# Cupin domain-containing protein (Parapedobacter): minibinder substitutions

Target, a cupin domain-containing protein from Parapedobacter: MELFISDKQLTWEEIGGGVSRKVMSYSGDLMVVKVRFRRGSIGADHQHPHTQISYVESGVFHYTIGGKTMTMEAGDTCLIPPDTVHGCRCIAEGVLIDAFTPARQDFIATQTPLSGSQ

Starting minibinder: SEIEAVIAQLPKAPAALLRSILAEAEEQGGYEVELDPEAEEYEAKIERKYPRQMRRFRRLVRRERRRLRRQ

All structures and binding outcomes on this page are model predictions, not laboratory findings.

## S20A

This substitution replaced the polar serine at position 20, in the binder's helix 2, with alanine. The variant was a poorer predicted binder than the starting design. S20 had sat against the target's A92 and E93, and its side chain hydrogen-bonded to the backbone of E93. The model gave no reliable placement for A20, so its new contacts are unknown. Alanine has no hydroxyl, so loss of that hydrogen bond probably contributed. S20 stayed.

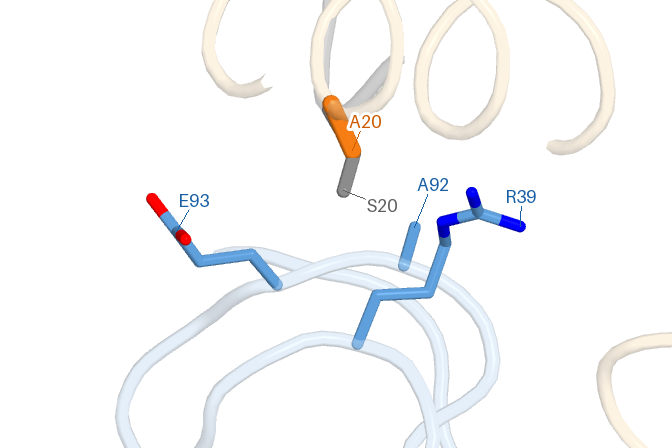
Close-up of S20A with the target's R39, A92 and E93; the old side chain is gray, the new one orange and the target's residues blue. These views use one predicted model apiece and draw its polar contacts as dashes; some don't hold up in repeat predictions, and the text doesn't count them.

## A13G/A23S

Two helix 2 substitutions were made together, A13G and A23S, and the variant was a better predicted binder than the starting design. A13 had rested against the target's E73 and hydrogen-bonded to it through its own backbone; G13 came only lightly near V60 and E73. A23 had made slight contact with the target's E93, whereas S23 formed a hydrogen bond to it. Nearby, the binder's L17 moved from the target's R39 to A92. The smaller residue at 13 and the added hydroxyl at 23 may each have helped, but the pair was not separated. Both were carried forward.

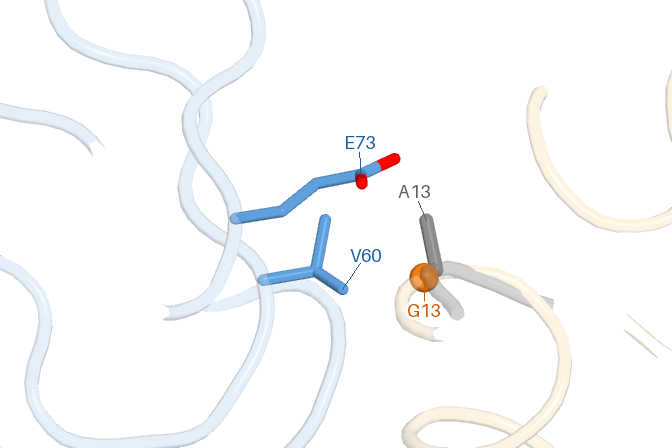
Close-up of A13G, from the A13G/A23S variant, with the target's V60 and E73.

## G13Y

At the same helix 2 position, G13Y put a large aromatic ring where the best design so far had no side chain. It was a far poorer predicted binder. G13 had only light contact with the target's V60 and E73, and the model could not place Y13 dependably. The likeliest reason is size: a site that accepted glycine may have had little room for tyrosine. G13 was kept.

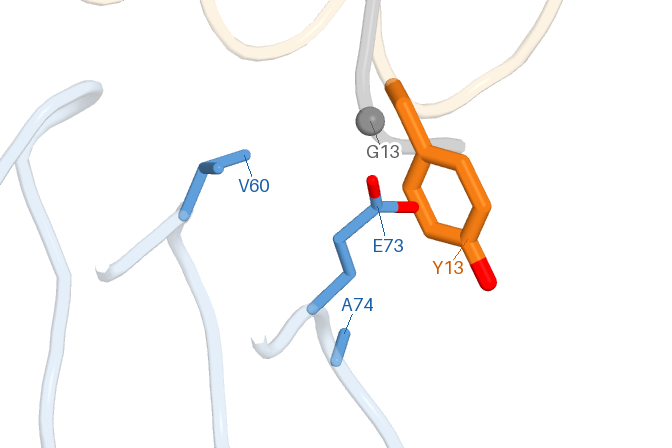
Close-up of G13Y with the target's V60, E73 and A74.

## E24R

The substitution E24R reversed the charge at a helix 2 position facing the target's arginines. Predicted binding was poorer than that of the best design so far. E24 had formed a salt bridge with the target's R39; R24 lay against R38 instead, bringing two positive charges close together. The binder's E43 picked up a salt bridge with R39, but its D36 lost one. Repulsion between like charges is a plausible cause. E24 stayed in place.

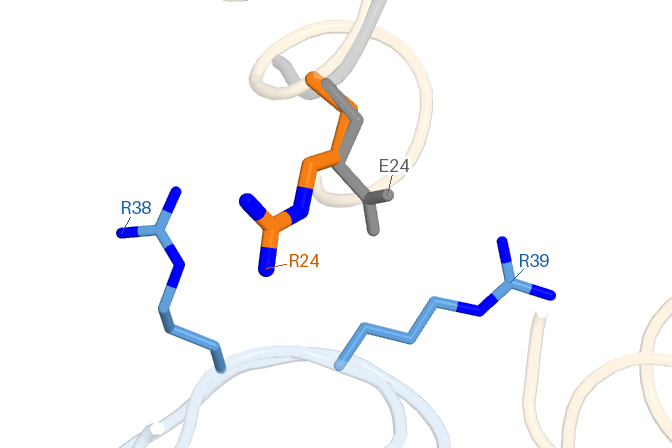
Close-up of E24R with the target's R38 and R39.

## S20I

S20I returned to position 20, this time with a bulky, greasy side chain. As a predicted binder, the variant was far poorer than the best design so far. S20 still held its contacts with the target's A92 and E93, including the side-chain hydrogen bond to the backbone of E93. Isoleucine cannot make that bond, and its position in the complex was left uncertain by the model. As with alanine, the missing hydroxyl is a reasonable suspect, with added bulk a possible further cost. The design kept S20.

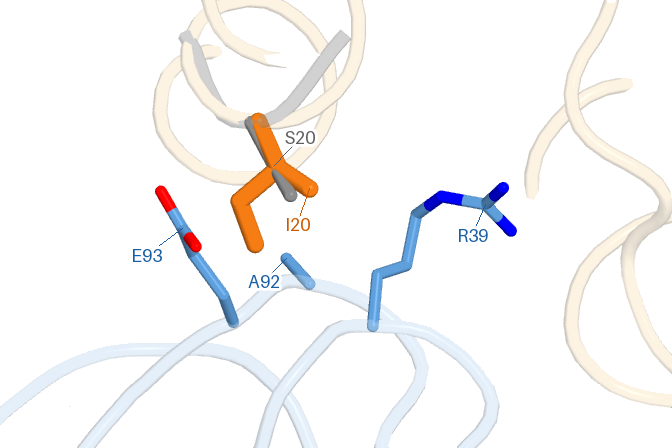
Close-up of S20I, laid onto the earlier design's pose, with the target's R39, A92 and E93.

## S20T

With S20T, the same position received a side chain that has both a hydroxyl and an extra methyl group. This variant was a better predicted binder than the best design so far. T20 kept the side-chain hydrogen bond to the backbone of the target's E93 and rested against R39 and E93, where S20 had touched A92 and E93. The binder's S23 lost its own hydrogen bond to E93. Keeping the hydroxyl while adding a little nonpolar surface probably suited this spot. T20 was carried forward.

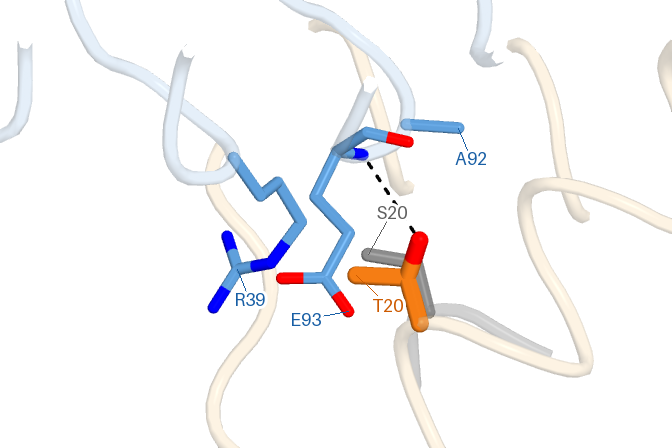
Close-up of S20T with the target's R39, A92 and E93.

## T20K

T20K exchanged the new threonine for a long, positively charged lysine, and the result was a far poorer predicted binder. T20 had touched the target's R39 and E93 and hydrogen-bonded to the backbone of E93. K20 had no dependable predicted position, so whether it reached the acidic E93 cannot be said. It lacked the hydroxyl and brought positive charge to a site that includes R39, either of which may have counted against it. T20 remained.

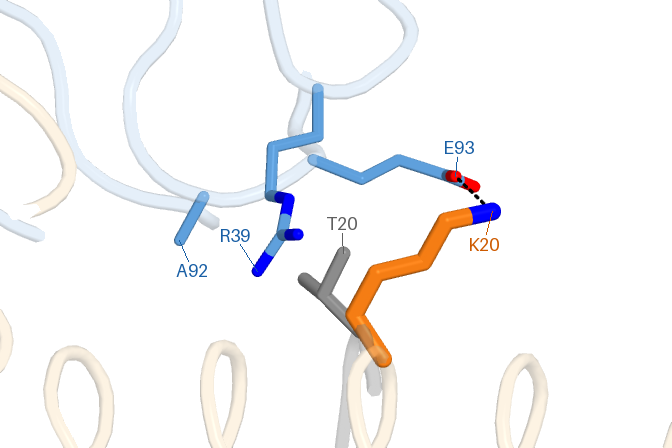
Close-up of T20K with the target's R39, A92 and E93.

## E24M/Y42L

This variant combined E24M in helix 2 with Y42L in helix 3, and it was a far poorer predicted binder than the best design so far. E24 had been salt-bridged to the target's R39, while Y42 had lain against V60 and I91. Neither replacement was placed with confidence. Methionine removed the charge that paired with R39, and leucine removed an aromatic ring from a nonpolar patch. Either change could have hurt, and the test does not say which mattered more. Neither was kept.

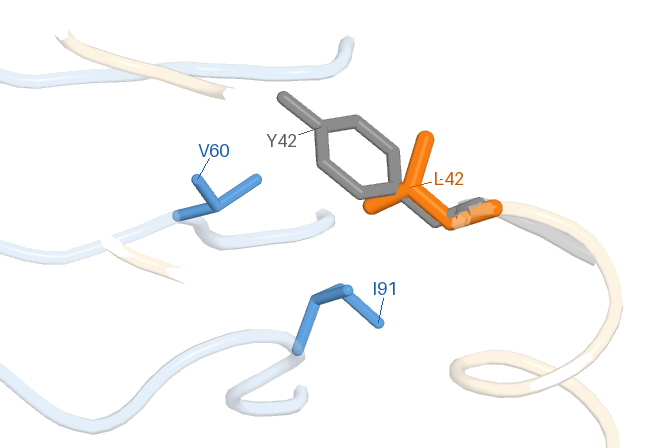
Close-up of Y42L, from the E24M/Y42L variant, laid onto the earlier design's pose, with the target's V60 and I91.

## E24Q/L35Q

Here E24Q was paired with L35Q, the latter in a binder loop. Predicted binding was far poorer than for the best design so far. E24 had formed a salt bridge with the target's R39, and L35 had rested against the same arginine. Q24 made only slight contact with R39, and Q35 had no lasting contact with the target. Glutamine is polar but uncharged, so the lost salt bridge is a likely factor, though the loss at L35 cannot be separated from it. E24 and L35 were both retained.

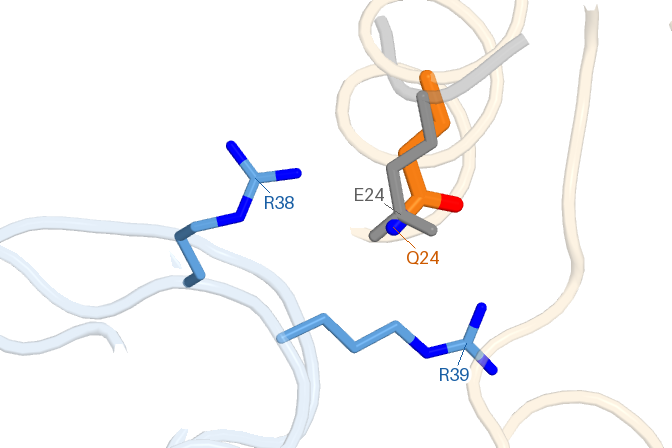
Close-up of E24Q, from the E24Q/L35Q variant, with the target's R38 and R39.

## D36S

D36S replaced a charged loop residue with a small, neutral one, giving a far poorer predicted binder. In the best design so far, D36 was salt-bridged to the target's R39; S36 sat against R89 instead. The binder's E43 gained a salt bridge with R39, yet E34 and G13 lost their backbone hydrogen bonds to R39 and E73. Losing the negative charge at 36 probably mattered, and the bridge from E43 did not make up for it. D36 stayed.

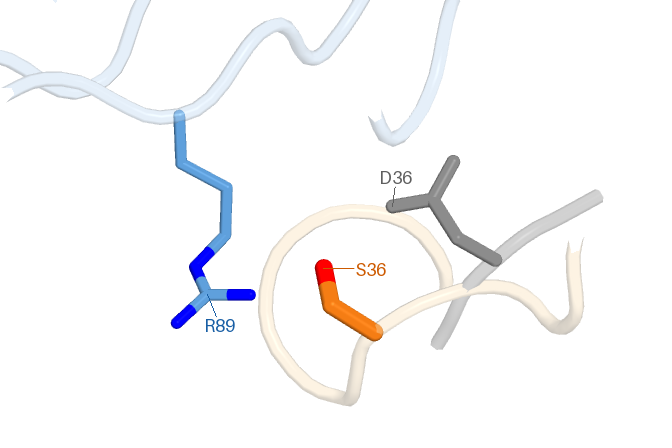
Close-up of D36S, with the old binder laid onto the new pose, and the target's R89.

## E38A

E38A cut a charged helix 3 side chain back to a methyl group. The variant was about as good a predicted binder as the best design so far. This is surprising given the contacts: E38 had hydrogen-bonded to the target's H62, formed a salt bridge with R89 and lain against R89 and I91, while A38 only grazed R89 and I91. The contacts do not explain why so little changed. With no gain, E38 was kept.

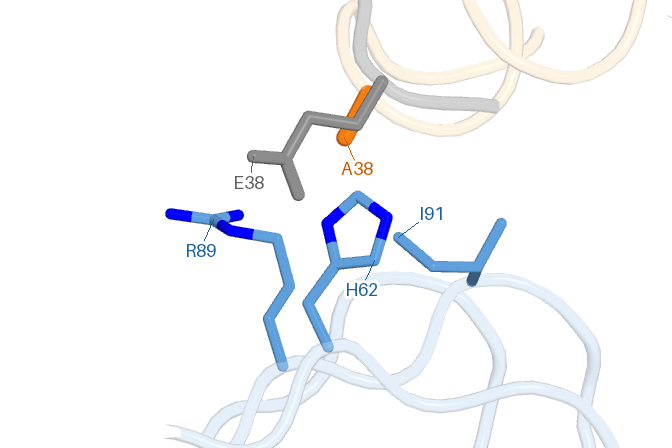
Close-up of E38A with the target's H62, R89 and I91.

## K12R/E38Y

K12R in helix 2 and E38Y in helix 3 were tried together, and the variant was a far poorer predicted binder than the best design so far. K12 had made light contact with the target's E73 and A74; R12 rested against A74 and hydrogen-bonded to its backbone. Y38 lay against H62 but lost the salt bridge to R89. Elsewhere, the binder's D36 lost its salt bridge with R39. Since E38A had shown little effect, the missing charge at 38 alone is a weak explanation; tyrosine's bulk may have contributed, as may K12R. Neither substitution was carried forward.

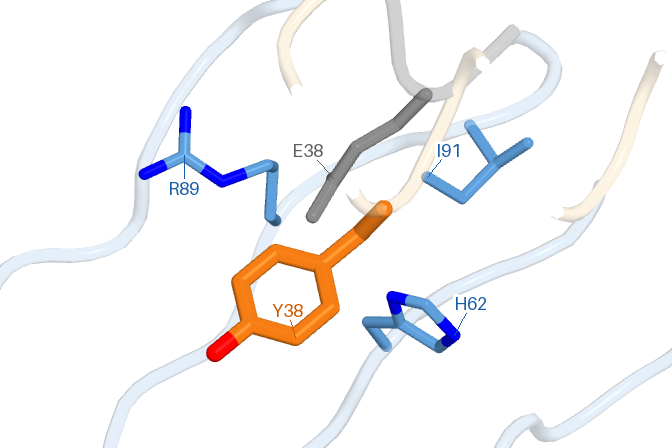
Close-up of E38Y, from the K12R/E38Y variant, with the target's H62, R89 and I91.

## L17G

L17G stripped a nonpolar side chain from helix 2, and the variant was a far poorer predicted binder. L17 had rested against the target's A92. Glycine offers no side chain to cover that surface, and the model found no trustworthy position for it. Lost nonpolar contact is the simplest inference, although glycine can also loosen a helix. L17 stayed.

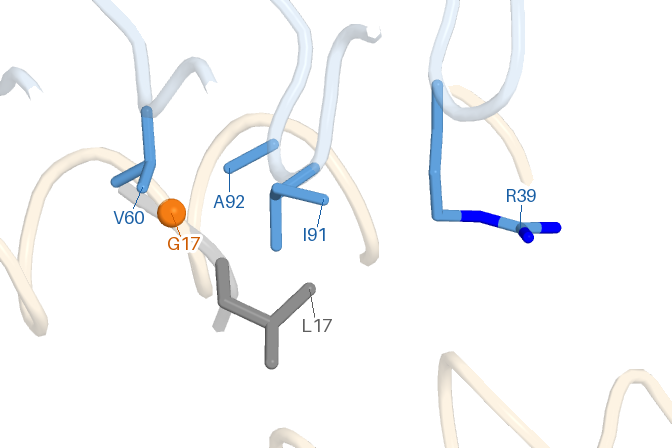
Close-up of L17G, laid onto the earlier design's pose, with the target's R39, V60, I91 and A92.

## V61L

V61L enlarged a nonpolar side chain in the binder's helix 4, and it was a better predicted binder than the best design so far. Neither V61 nor L61 had a lasting contact with the target, and no other contact changes were seen. The interface therefore does not explain the gain; an effect within the binder itself is possible but was not shown. L61 was carried forward.

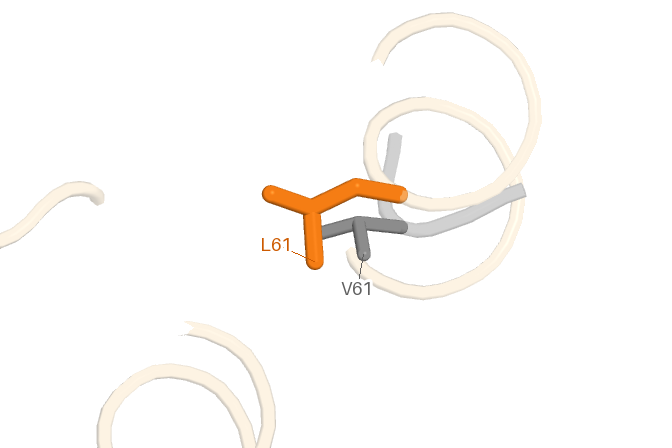
Close-up of V61L, with no target residue near enough to be drawn.

## G13H

G13H placed a medium-sized aromatic side chain at position 13 in helix 2. It was a far poorer predicted binder than the best design so far. G13 had been hydrogen-bonded through its backbone to the target's E73, and H13 could not be positioned with confidence. As with tyrosine, side-chain size is the likely problem. G13 was retained.

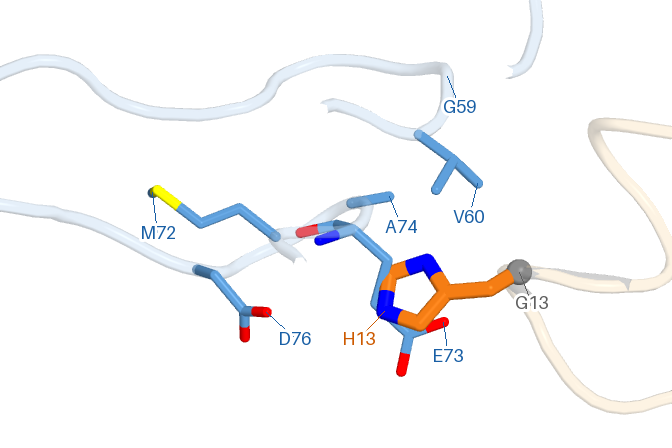
Close-up of G13H, laid onto the earlier design's pose, with the target's G59, V60, M72, E73, A74 and D76.

## L17V/E27Y

The helix 2 substitutions L17V and E27Y were made together, producing a far poorer predicted binder than the best design so far. L17 had rested against the target's A92; the shorter V17 only skimmed R39, I91 and A92. E27 had formed a salt bridge with R38, which the uncharged Y27 barely met. Reduced nonpolar contact and a lost charge pair are both plausible causes, and their shares are unknown. L17 and E27 stayed.

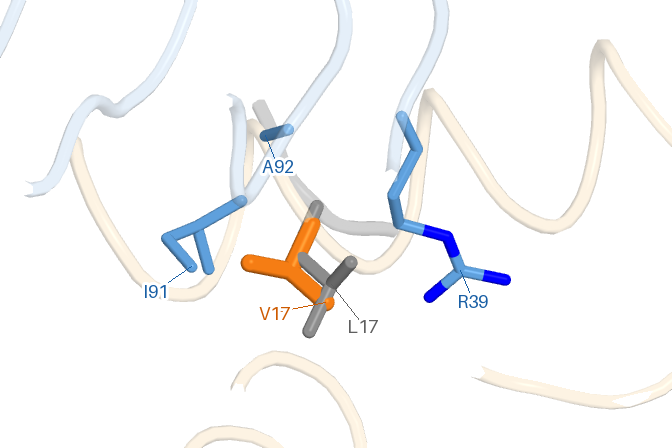
Close-up of L17V, from the L17V/E27Y variant, with the target's R39, I91 and A92.

## Final design

The overall best design was the one carrying A13G, A23S, S20T and V61L, a far better predicted binder than the starting design.

Final minibinder: SEIEAVIAQLPKGPAALLRTILSEAEEQGGYEVELDPEAEEYEAKIERKYPRQMRRFRRLLRRERRRLRRQ

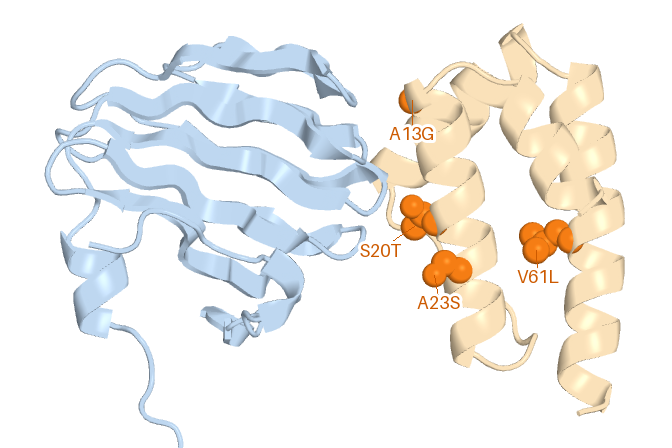
The whole final complex, with the target pale blue, the binder pale orange and the side chains that differ from the start shown as orange spheres.

## What this target wants from a binder

The predictions favored a small residue with a hydroxyl at position 20, beside the target's R39 and E93. Threonine did best there, ahead of serine, while alanine, isoleucine and lysine all did worse. At position 13, near E73, they favored glycine over tyrosine or histidine; its advantage over alanine was seen only alongside A23S.

The target's R38 and R39 called for negative charge. D36 had the clearest support, from a single substitution. Every replacement of E24 did worse, but only arginine was tested alone, and E27 was tested only together with L17V. Position 38 was more tolerant: alanine matched glutamate there despite losing its polar contacts.

Leucine at 17, against A92, was favored over glycine and probably over valine. L35 and Y42 also supplied nonpolar contact, but their value was never isolated. The gain from L61, away from the interface, remained unexplained.

On these predictions, the things to avoid are bulk at 13, loss of the hydroxyl at 20, positive charge facing the arginines and a trimmed side chain at 17.